The target is a TIGR03667 family PPOX class F420-dependent oxidoreductase from Catenulisporales.

Target sequence: MSDSSHVLPDPTTDFGAATRRRLREEEIIWLVTVNSAGVPQPNPVWFLWEPDENDEWGDGSFLIFHKDNAARLRSMRERPTVALHFDGGVHDLEVMVFTGDVEFLAADHPGAGDVPDFEAKYRARAEKYFKTTVGEAMAPYSVATRIRPAKARGF

Starting antibody Fv, numbered sequentially along each chain: VH: EVQLVESGGGLVRPGRSLRLSCTVSGFIISIFVMSWVRQAPGKGLEWISFIANSFYLGTKEYAASVKGRFTISRDDSKNIAYLQMNSLKTEDTAVYYCTRGVPDPNGDSINTAMEVWGQGTTVTVSS VL: DIQMTQSPSSLSASVGDRVTITCRTSQDINNFLAWYQQKPGKAPKLLIFDASHLKTGVPSRFSGSGSGTVFTLTISSLQPEDFAAYYCQQYYDSRLTFGQGTRLEIK

Structure prediction before any mutation:
Amino acid sequence: MSDSSHVLPDPTTDFGAATRRRLREEEIIWLVTVNSAGVPQPNPVWFLWEPDENDEWGDGSFLIFHKDNAARLRSMRERPTVALHFDGGVHDLEVMVFTGDVEFLAADHPGAGDVPDFEAKYRARAEKYFKTTVGEAMAPYSVATRIRPAKARGF
Amino acid sequence: EVQLVESGGGLVRPGRSLRLSCTVSGFIISIFVMSWVRQAPGKGLEWISFIANSFYLGTKEYAASVKGRFTISRDDSKNIAYLQMNSLKTEDTAVYYCTRGVPDPNGDSINTAMEVWGQGTTVTVSS
Amino acid sequence: DIQMTQSPSSLSASVGDRVTITCRTSQDINNFLAWYQQKPGKAPKLLIFDASHLKTGVPSRFSGSGSGTVFTLTISSLQPEDFAAYYCQQYYDSRLTFGQGTRLEIK
């Protein structure tokens, strides 16, 4: 079996299981883009991991929403290769880094509060920290993107 | 629910100091930009200062009219923001409002629009 | 500092009128612009942020538009409670600035 057919680590390993758990459960991932001056720009973002249908390995993509005035939009349009990573070092040295290209979704894509799985994932966080709904908190985040990882690494 | 209450205003002579406090309840202050805005009698709104959220390490900015004389700070453990006002001038006479920024879930901006306002505290500087 | 100029400075109008207030900026601020309403003796109230995003609870007769250097606040059918002062404000620059205000009075 070729290792070139899957991006995520083997789901039967501890690391593979941990990767999938963090993709499902973690609420913040760091998105790293490169601006026109070549300077890396890390931003913490909300995300939804969307596994491909009928993919037993669980490969898939990140759904991320951006404000229509975010400087990183131009960066991602001109230089679509980005990195994503979780915080590390808090729980037993788990390190996870992804690299992939940004795809901008249609202008009429549903907002964050209208994607059921995204709304469900962030409902408690929106109430706890912002005292509002996901739809209200993310209303300015009208630009939907998908990032399909080409590489995943960590330990 | 969500509230901001300013205190510490009063009548002072020019050259003296005052410390304004903004006590907050109903939210976790550390993830929001906090700002001070003043309004002199019969005049419009003037932004004074903001202190950024923890993601931006509490970066501070000041209007030119107060820079070097006023200091903004926050104590997130007590849910309080402060404005220390030194070397007060008669033109500092105003109602001072404390504000909290709009939600910024991804921390995209060091500052934001001002969503929640206190009722204000009056500072009068006269000889 | 970015200069913010509102027009008109004052306006008289009747209930039911459509009212437009313009804010012009001395440089491009993308859409980092908010509109506030202030009634006498009261703290300001946020109406619109990011140029066109209506804050929850603000009536739908209020709308905002524009980007770059010219922005408008529109009230489609004026109500008695809408007579107030209105301010635009930019938060693009590290130092924030307000417009000088527009007073909307009953005719």

All structures and outcomes here were predicted by a model, not measured, and real binding may differ.

The first variant combined heavy F55I, heavy P103G and light N30G. Heavy F55 had rested against target W30 and P44, heavy P103 against F130, and light N30 had grazed N69. The mutations left a weaker predicted binder. Heavy I55 kept both partners, but the glycines made little or no contact, and heavy D104 lost its salt bridge to target K67. Replacing a rigid proline may have loosened CDR-H3.

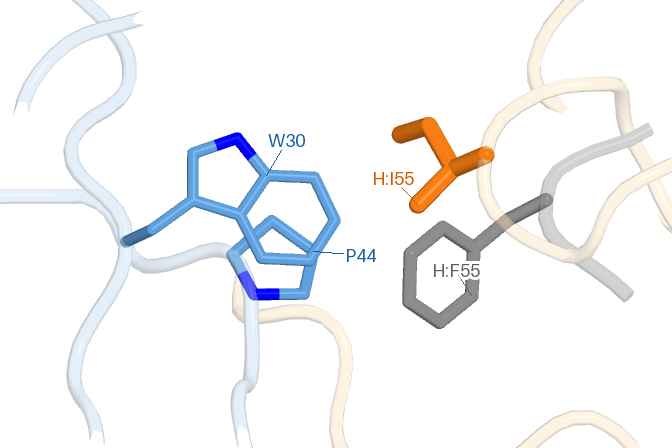
Heavy F55I beside target W30 and P44, with the old side chain gray, the new one orange and target residues blue. Each close-up shows one of several predicted models, with close polar atoms joined by dashes; the text goes by what most predictions agree on, which may be fewer bonds.

Light D50T changed a CDR-L2 aspartate that had brushed target N69 and P140. The mutant was expected to bind less avidly than the starting design. The light chain gained contacts with target E136, but light N31 let go of N69 and heavy F55 of W30, suggesting a shifted pose that cost more than it gained.

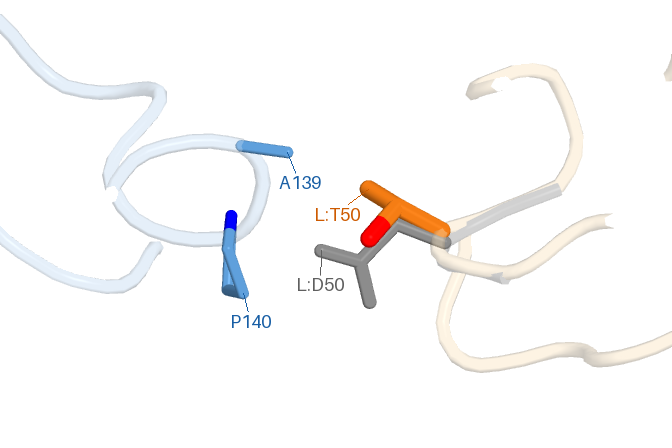
Light D50T near target A139 and P140, with the old binder laid onto the new pose.

Next came heavy P105W, light N30T and light T56R. Heavy P105 had nestled among target W46, F130, A137, M138 and Y141, while light N30 skimmed N69 and light T56 met E136. Per the model, binding dropped sharply, and the antibody could not be placed reliably. Tryptophan may have overfilled the proline's hydrophobic pocket, though it was not tested alone.

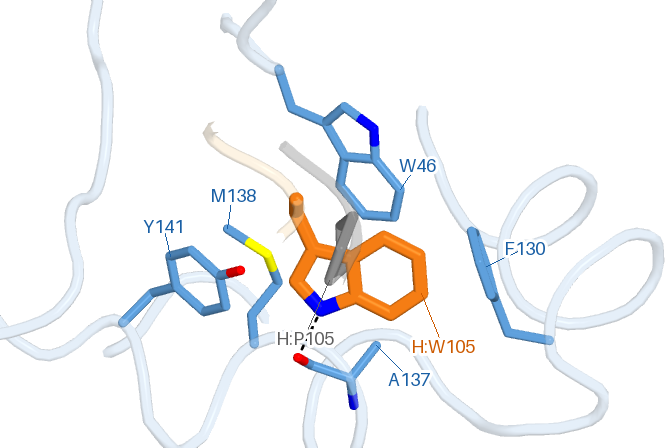
Heavy P105W with target W46, F130, A137, M138 and Y141.

Heavy G26P, G107H and S109D replaced residues with little involvement: G26 had grazed target K131, S109 had grazed K67, and G107 had no lasting partner. Predicted affinity rose, and this became the current lead. Heavy D109 formed a salt bridge with target K67, H107 brushed P44 and Y141, and P26 stayed near K131. Charge pairing or stiffer loops could have helped.

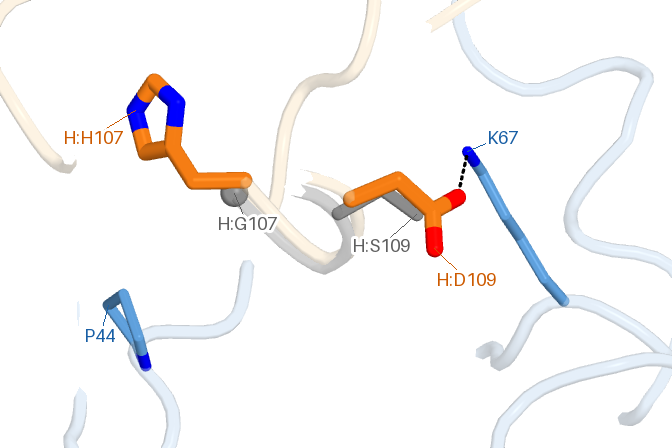
Heavy S109D and G107H with target P44 and K67.

Heavy D108S removed a CDR-H3 carboxylate that had paired with target R72 and hydrogen-bonded to Y141. It left a far weaker predicted binder than the current lead, with no dependable pose. Serine is short and neutral, so it probably could not hold the arginine.

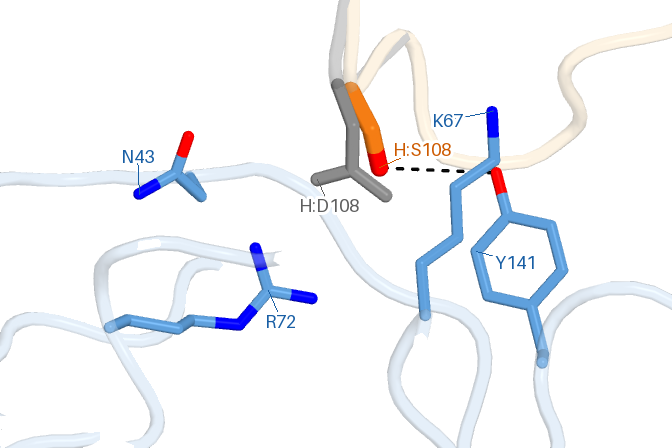
Heavy D108S with target N43, K67, R72 and Y141.

Heavy D108E changed that same partner of target R72 and Y141, alongside heavy F27Y, which lay against K131, and light D50F, at the edge of N69 and P140. This mutant was expected to bind much less avidly. Heavy E108 kept the salt bridge but lost the Y141 hydrogen bond, and heavy Y27 stayed on K131. Light F50 reached K67 and P140 as light F49 lost P140. Either glutamate's extra length or the new ring could have been responsible.

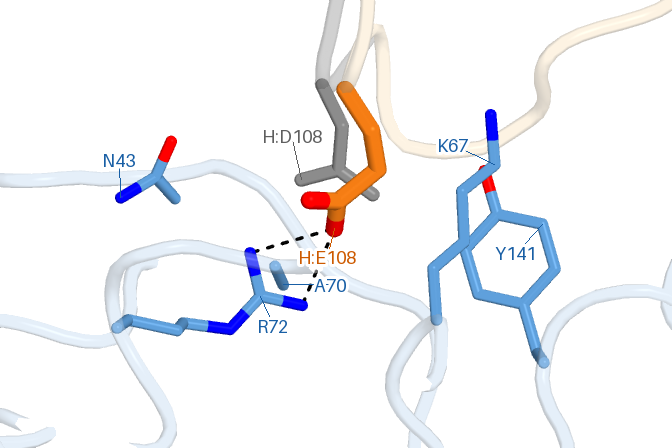
Heavy D108E with target K67, R72 and Y141.

Heavy F32V, F55L and D104W followed. F32 had leaned on target F130, F55 on W30 and P44, and D104 had bonded to K67 and Y141. Modelled binding fell steeply, and no trustworthy complex emerged. Trading a charged hydrogen-bonding group for a bulky ring was a plausible cause, but two aromatic side chains went too.

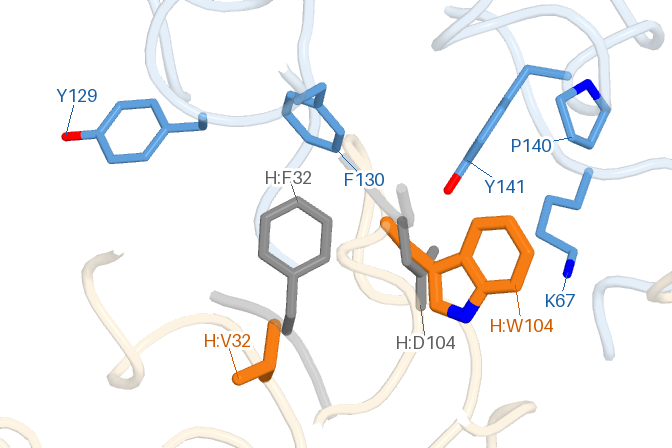
Heavy D104W and F32V with target K67, F130 and Y141.

Light F32Q replaced a CDR-L1 ring that had sat against target N69. Computed affinity moved upward, making this the current lead. The glutamine only skimmed N69, but light N30 gained backbone-mediated hydrogen bonds to it, while light N31 gave up its bonds to D68 and N69. Removing the ring may have let the loop settle better against this polar patch.

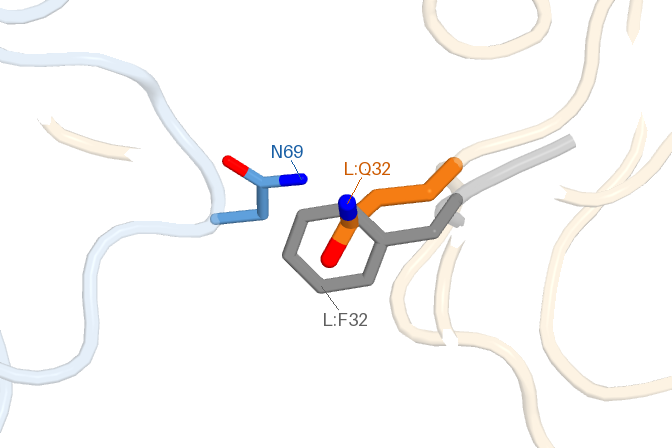
Light F32Q beside target N69.

Heavy N53S, heavy V102L and light L96P all changed residues without a persistent target contact. They yielded a stronger predicted binder, which took over as the current lead. None of the new residues engaged the target either, but heavy D108 settled against Y141 and light H53 hydrogen-bonded to D68. The benefit was presumably indirect, perhaps through loop shape.

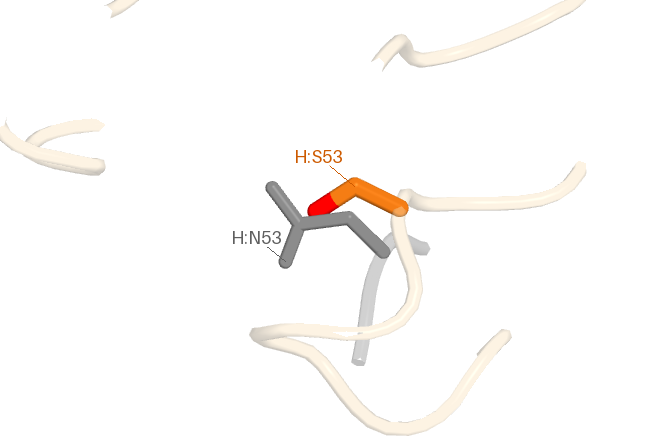
Heavy N53S, with no target residue close enough to draw.

The next variant carried heavy I28T, N106Q and D109S. I28 had touched target Y129, and D109 had paired with K67. N106 had lain against V45 and Y141, hydrogen-bonding to Y141 and the W46 backbone. The mutant was expected to bind about as well as the current lead, which stayed. Heavy Q106 kept those contacts and added a bond to the F65 backbone, possibly offsetting the lost Y129 contact and K67 salt bridge.

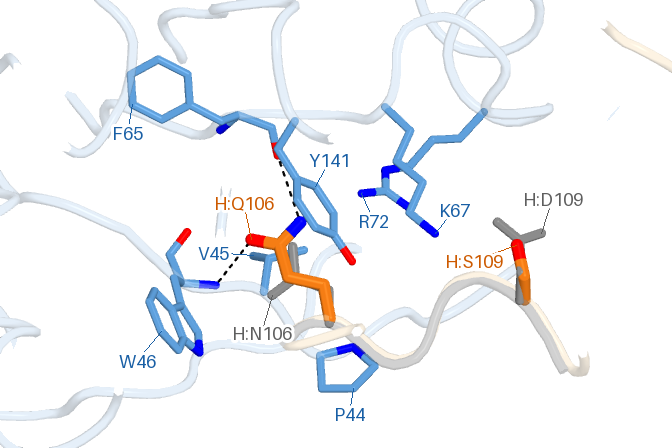
Heavy N106Q and D109S with target V45, W46, F65, K67 and Y141.

Heavy N106Q returned with heavy I28P and H107L. The old residues had met target V45, W46 and Y141 (N106), Y129 (I28) and, faintly, Y141 (H107). Per the model, binding moved downward. Heavy Q106 again reached the W46 and F65 backbones but lost its backbone bond to Y141, and P28 left Y129. Heavy L107 took up P44 as heavy F55 lost it. Since the glutamine had just been tolerated, the proline or leucine seemed the likelier cause.

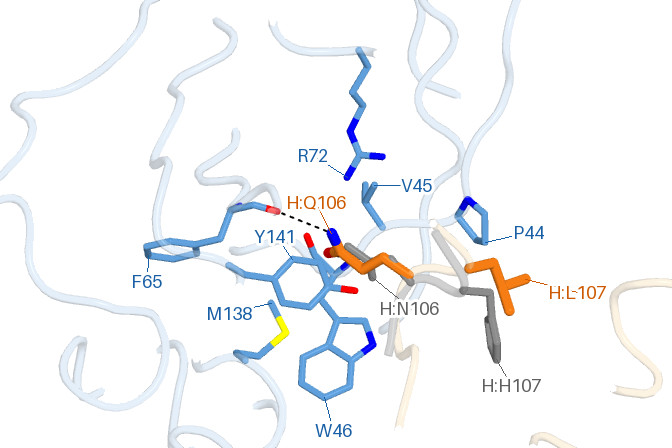
Heavy N106Q and H107L with target P44, W46, F65 and Y141.

Heavy F27Y, D104T and N106D altered a light touch on target K131, the D104 bonds to K67 and Y141, and the N106 contacts with V45, W46 and Y141. Predicted affinity plunged. Heavy Y27 lay against K131, but T104 lost both bonds, and D106 turned to R72, abandoning V45 and W46. Aspartate lacks the amide NH2 that probably bonded to the W46 backbone.

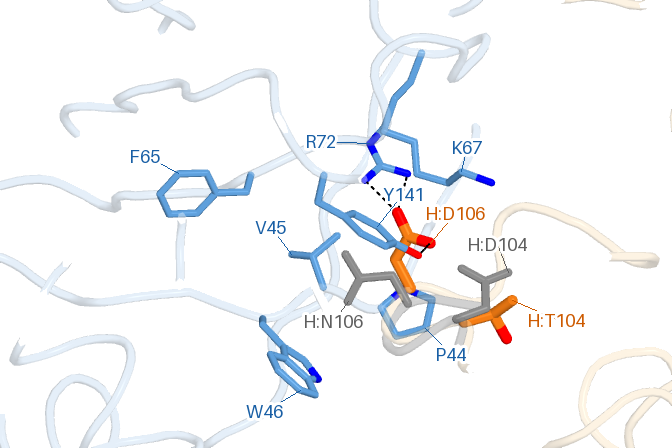
Heavy N106D and D104T with target W46, K67, R72 and Y141.

Three glutamines came next: heavy D108Q, heavy E115Q and light N31Q. Heavy D108 had paired with target R72 and touched K67 and Y141, heavy E115 had sat near the like-charged E136, and light N31 had grazed N69. The result was a much weaker predicted binder. Heavy Q108 touched K67 and A70 but lost R72, and the other two had no lasting contacts. Losing the salt bridge likely outweighed any relief from repulsion.

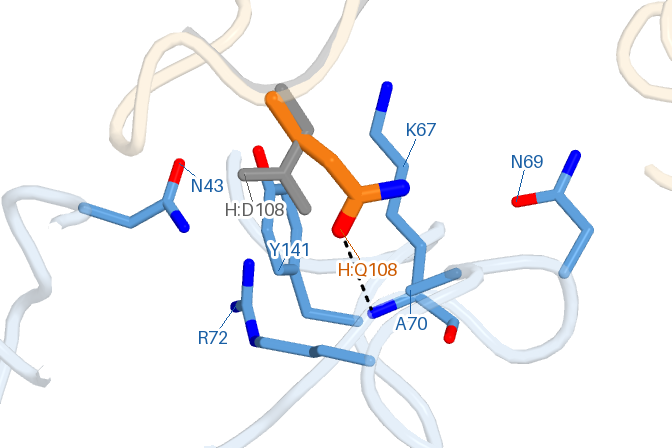
Heavy D108Q with target K67, A70, R72 and Y141.

Heavy N106T, on its own, replaced the amide that had bonded to the target W46 backbone beside V45 and Y141. The mutant was expected to bind far less avidly. Threonine contacted P44, V45 and W46 and hydrogen-bonded to Y141, yet the W46 backbone bond vanished. Glutamine had kept that bond and aspartate had not, so an amide seemed to be what mattered.

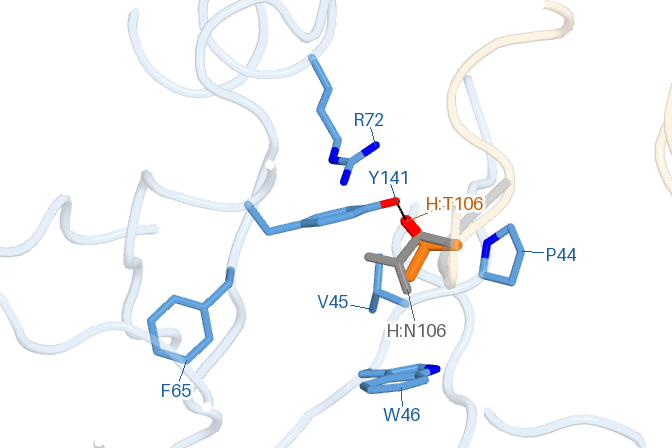
Heavy N106T with target P44, V45, W46 and Y141.

Heavy D109F, heavy E115R and light D50N replaced three acids, which had respectively paired with target K67, faced E136, and brushed N69 and P140. Modelled binding dropped heavily, and the pose became uncertain. No contacts could pinpoint why, but stripping negative charge from a binder facing K67 and R72 may have contributed.

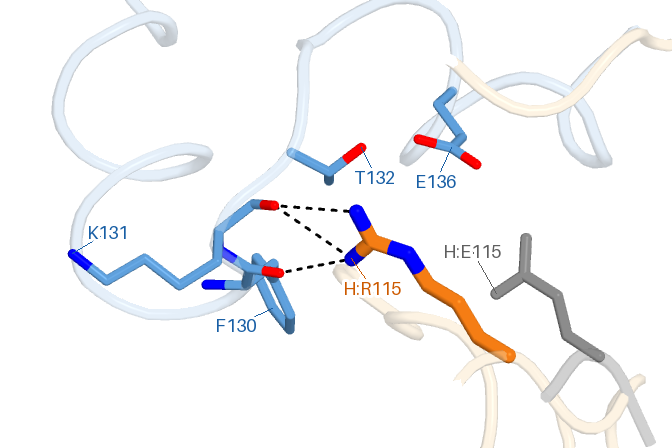
Heavy E115R with target F130, K131, T132 and E136.

Heavy I28V trimmed a CDR-H1 side chain that had rested on target Y129. Predicted affinity stayed about level, and the current lead was kept. Valine only skimmed K128 and Y129, suggesting that close packing here mattered little.

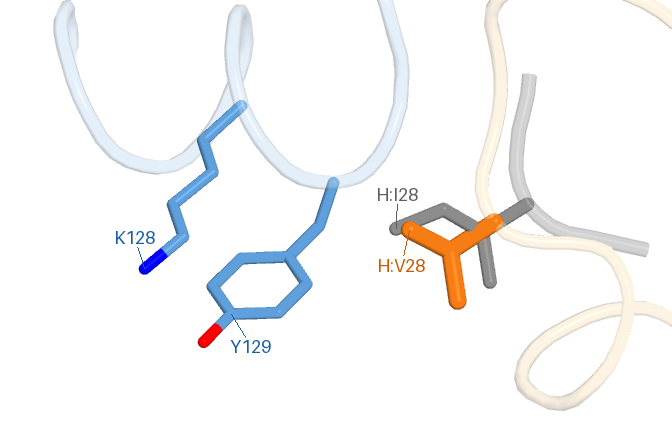
Heavy I28V beside target K128 and Y129.

The best design overall carried heavy G26P, N53S, V102L, G107H and S109D with light F32Q and L96P. It was predicted to bind far better than the start, with a confidently modelled interface.

Final sequence: VH: EVQLVESGGGLVRPGRSLRLSCTVSPFIISIFVMSWVRQAPGKGLEWISFIASSFYLGTKEYAASVKGRFTISRDDSKNIAYLQMNSLKTEDTAVYYCTRGLPDPNHDDINTAMEVWGQGTTVTVSS VL: DIQMTQSPSSLSASVGDRVTITCRTSQDINNQLAWYQQKPGKAPKLLIFDASHLKTGVPSRFSGSGSGTVFTLTISSLQPEDFAAYYCQQYYDSRPTFGQGTRLEIK

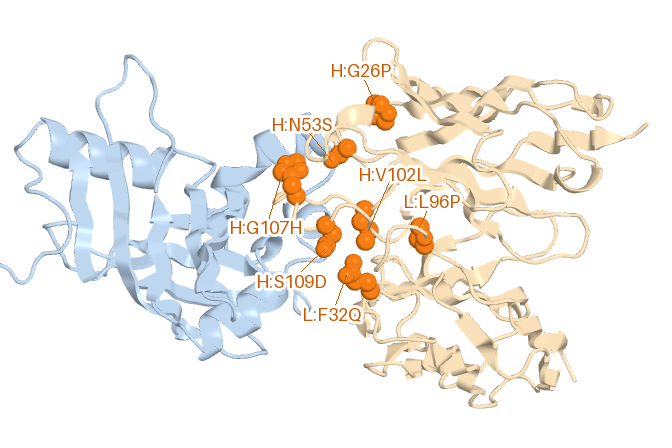
The final complex, with the target pale blue, the binder pale orange and side chains that differ from the start as orange spheres.

The predictions favored an interface built around CDR-H3. The clearest preferences were aspartate at heavy 108 for target R72 and an amide at heavy 106 for the W46 backbone. On less direct evidence, they favored prolines at heavy 103 and 105 against the hydrophobic patch around F130, and aspartate at heavy 104 for K67 and Y141. Heavy I31 and F32 added hydrophobic contact with target F130, while heavy 28 tolerated valine and the heavy 109 salt bridge appeared replaceable. On the light chain, the model preferred glutamine to phenylalanine at 32, near target N69, and every variant that replaced D50 fared worse. The things to avoid were neutralizing or lengthening heavy D108, dropping the amide at heavy 106 and, probably, putting bulky aromatics at heavy 104, 105 or 109.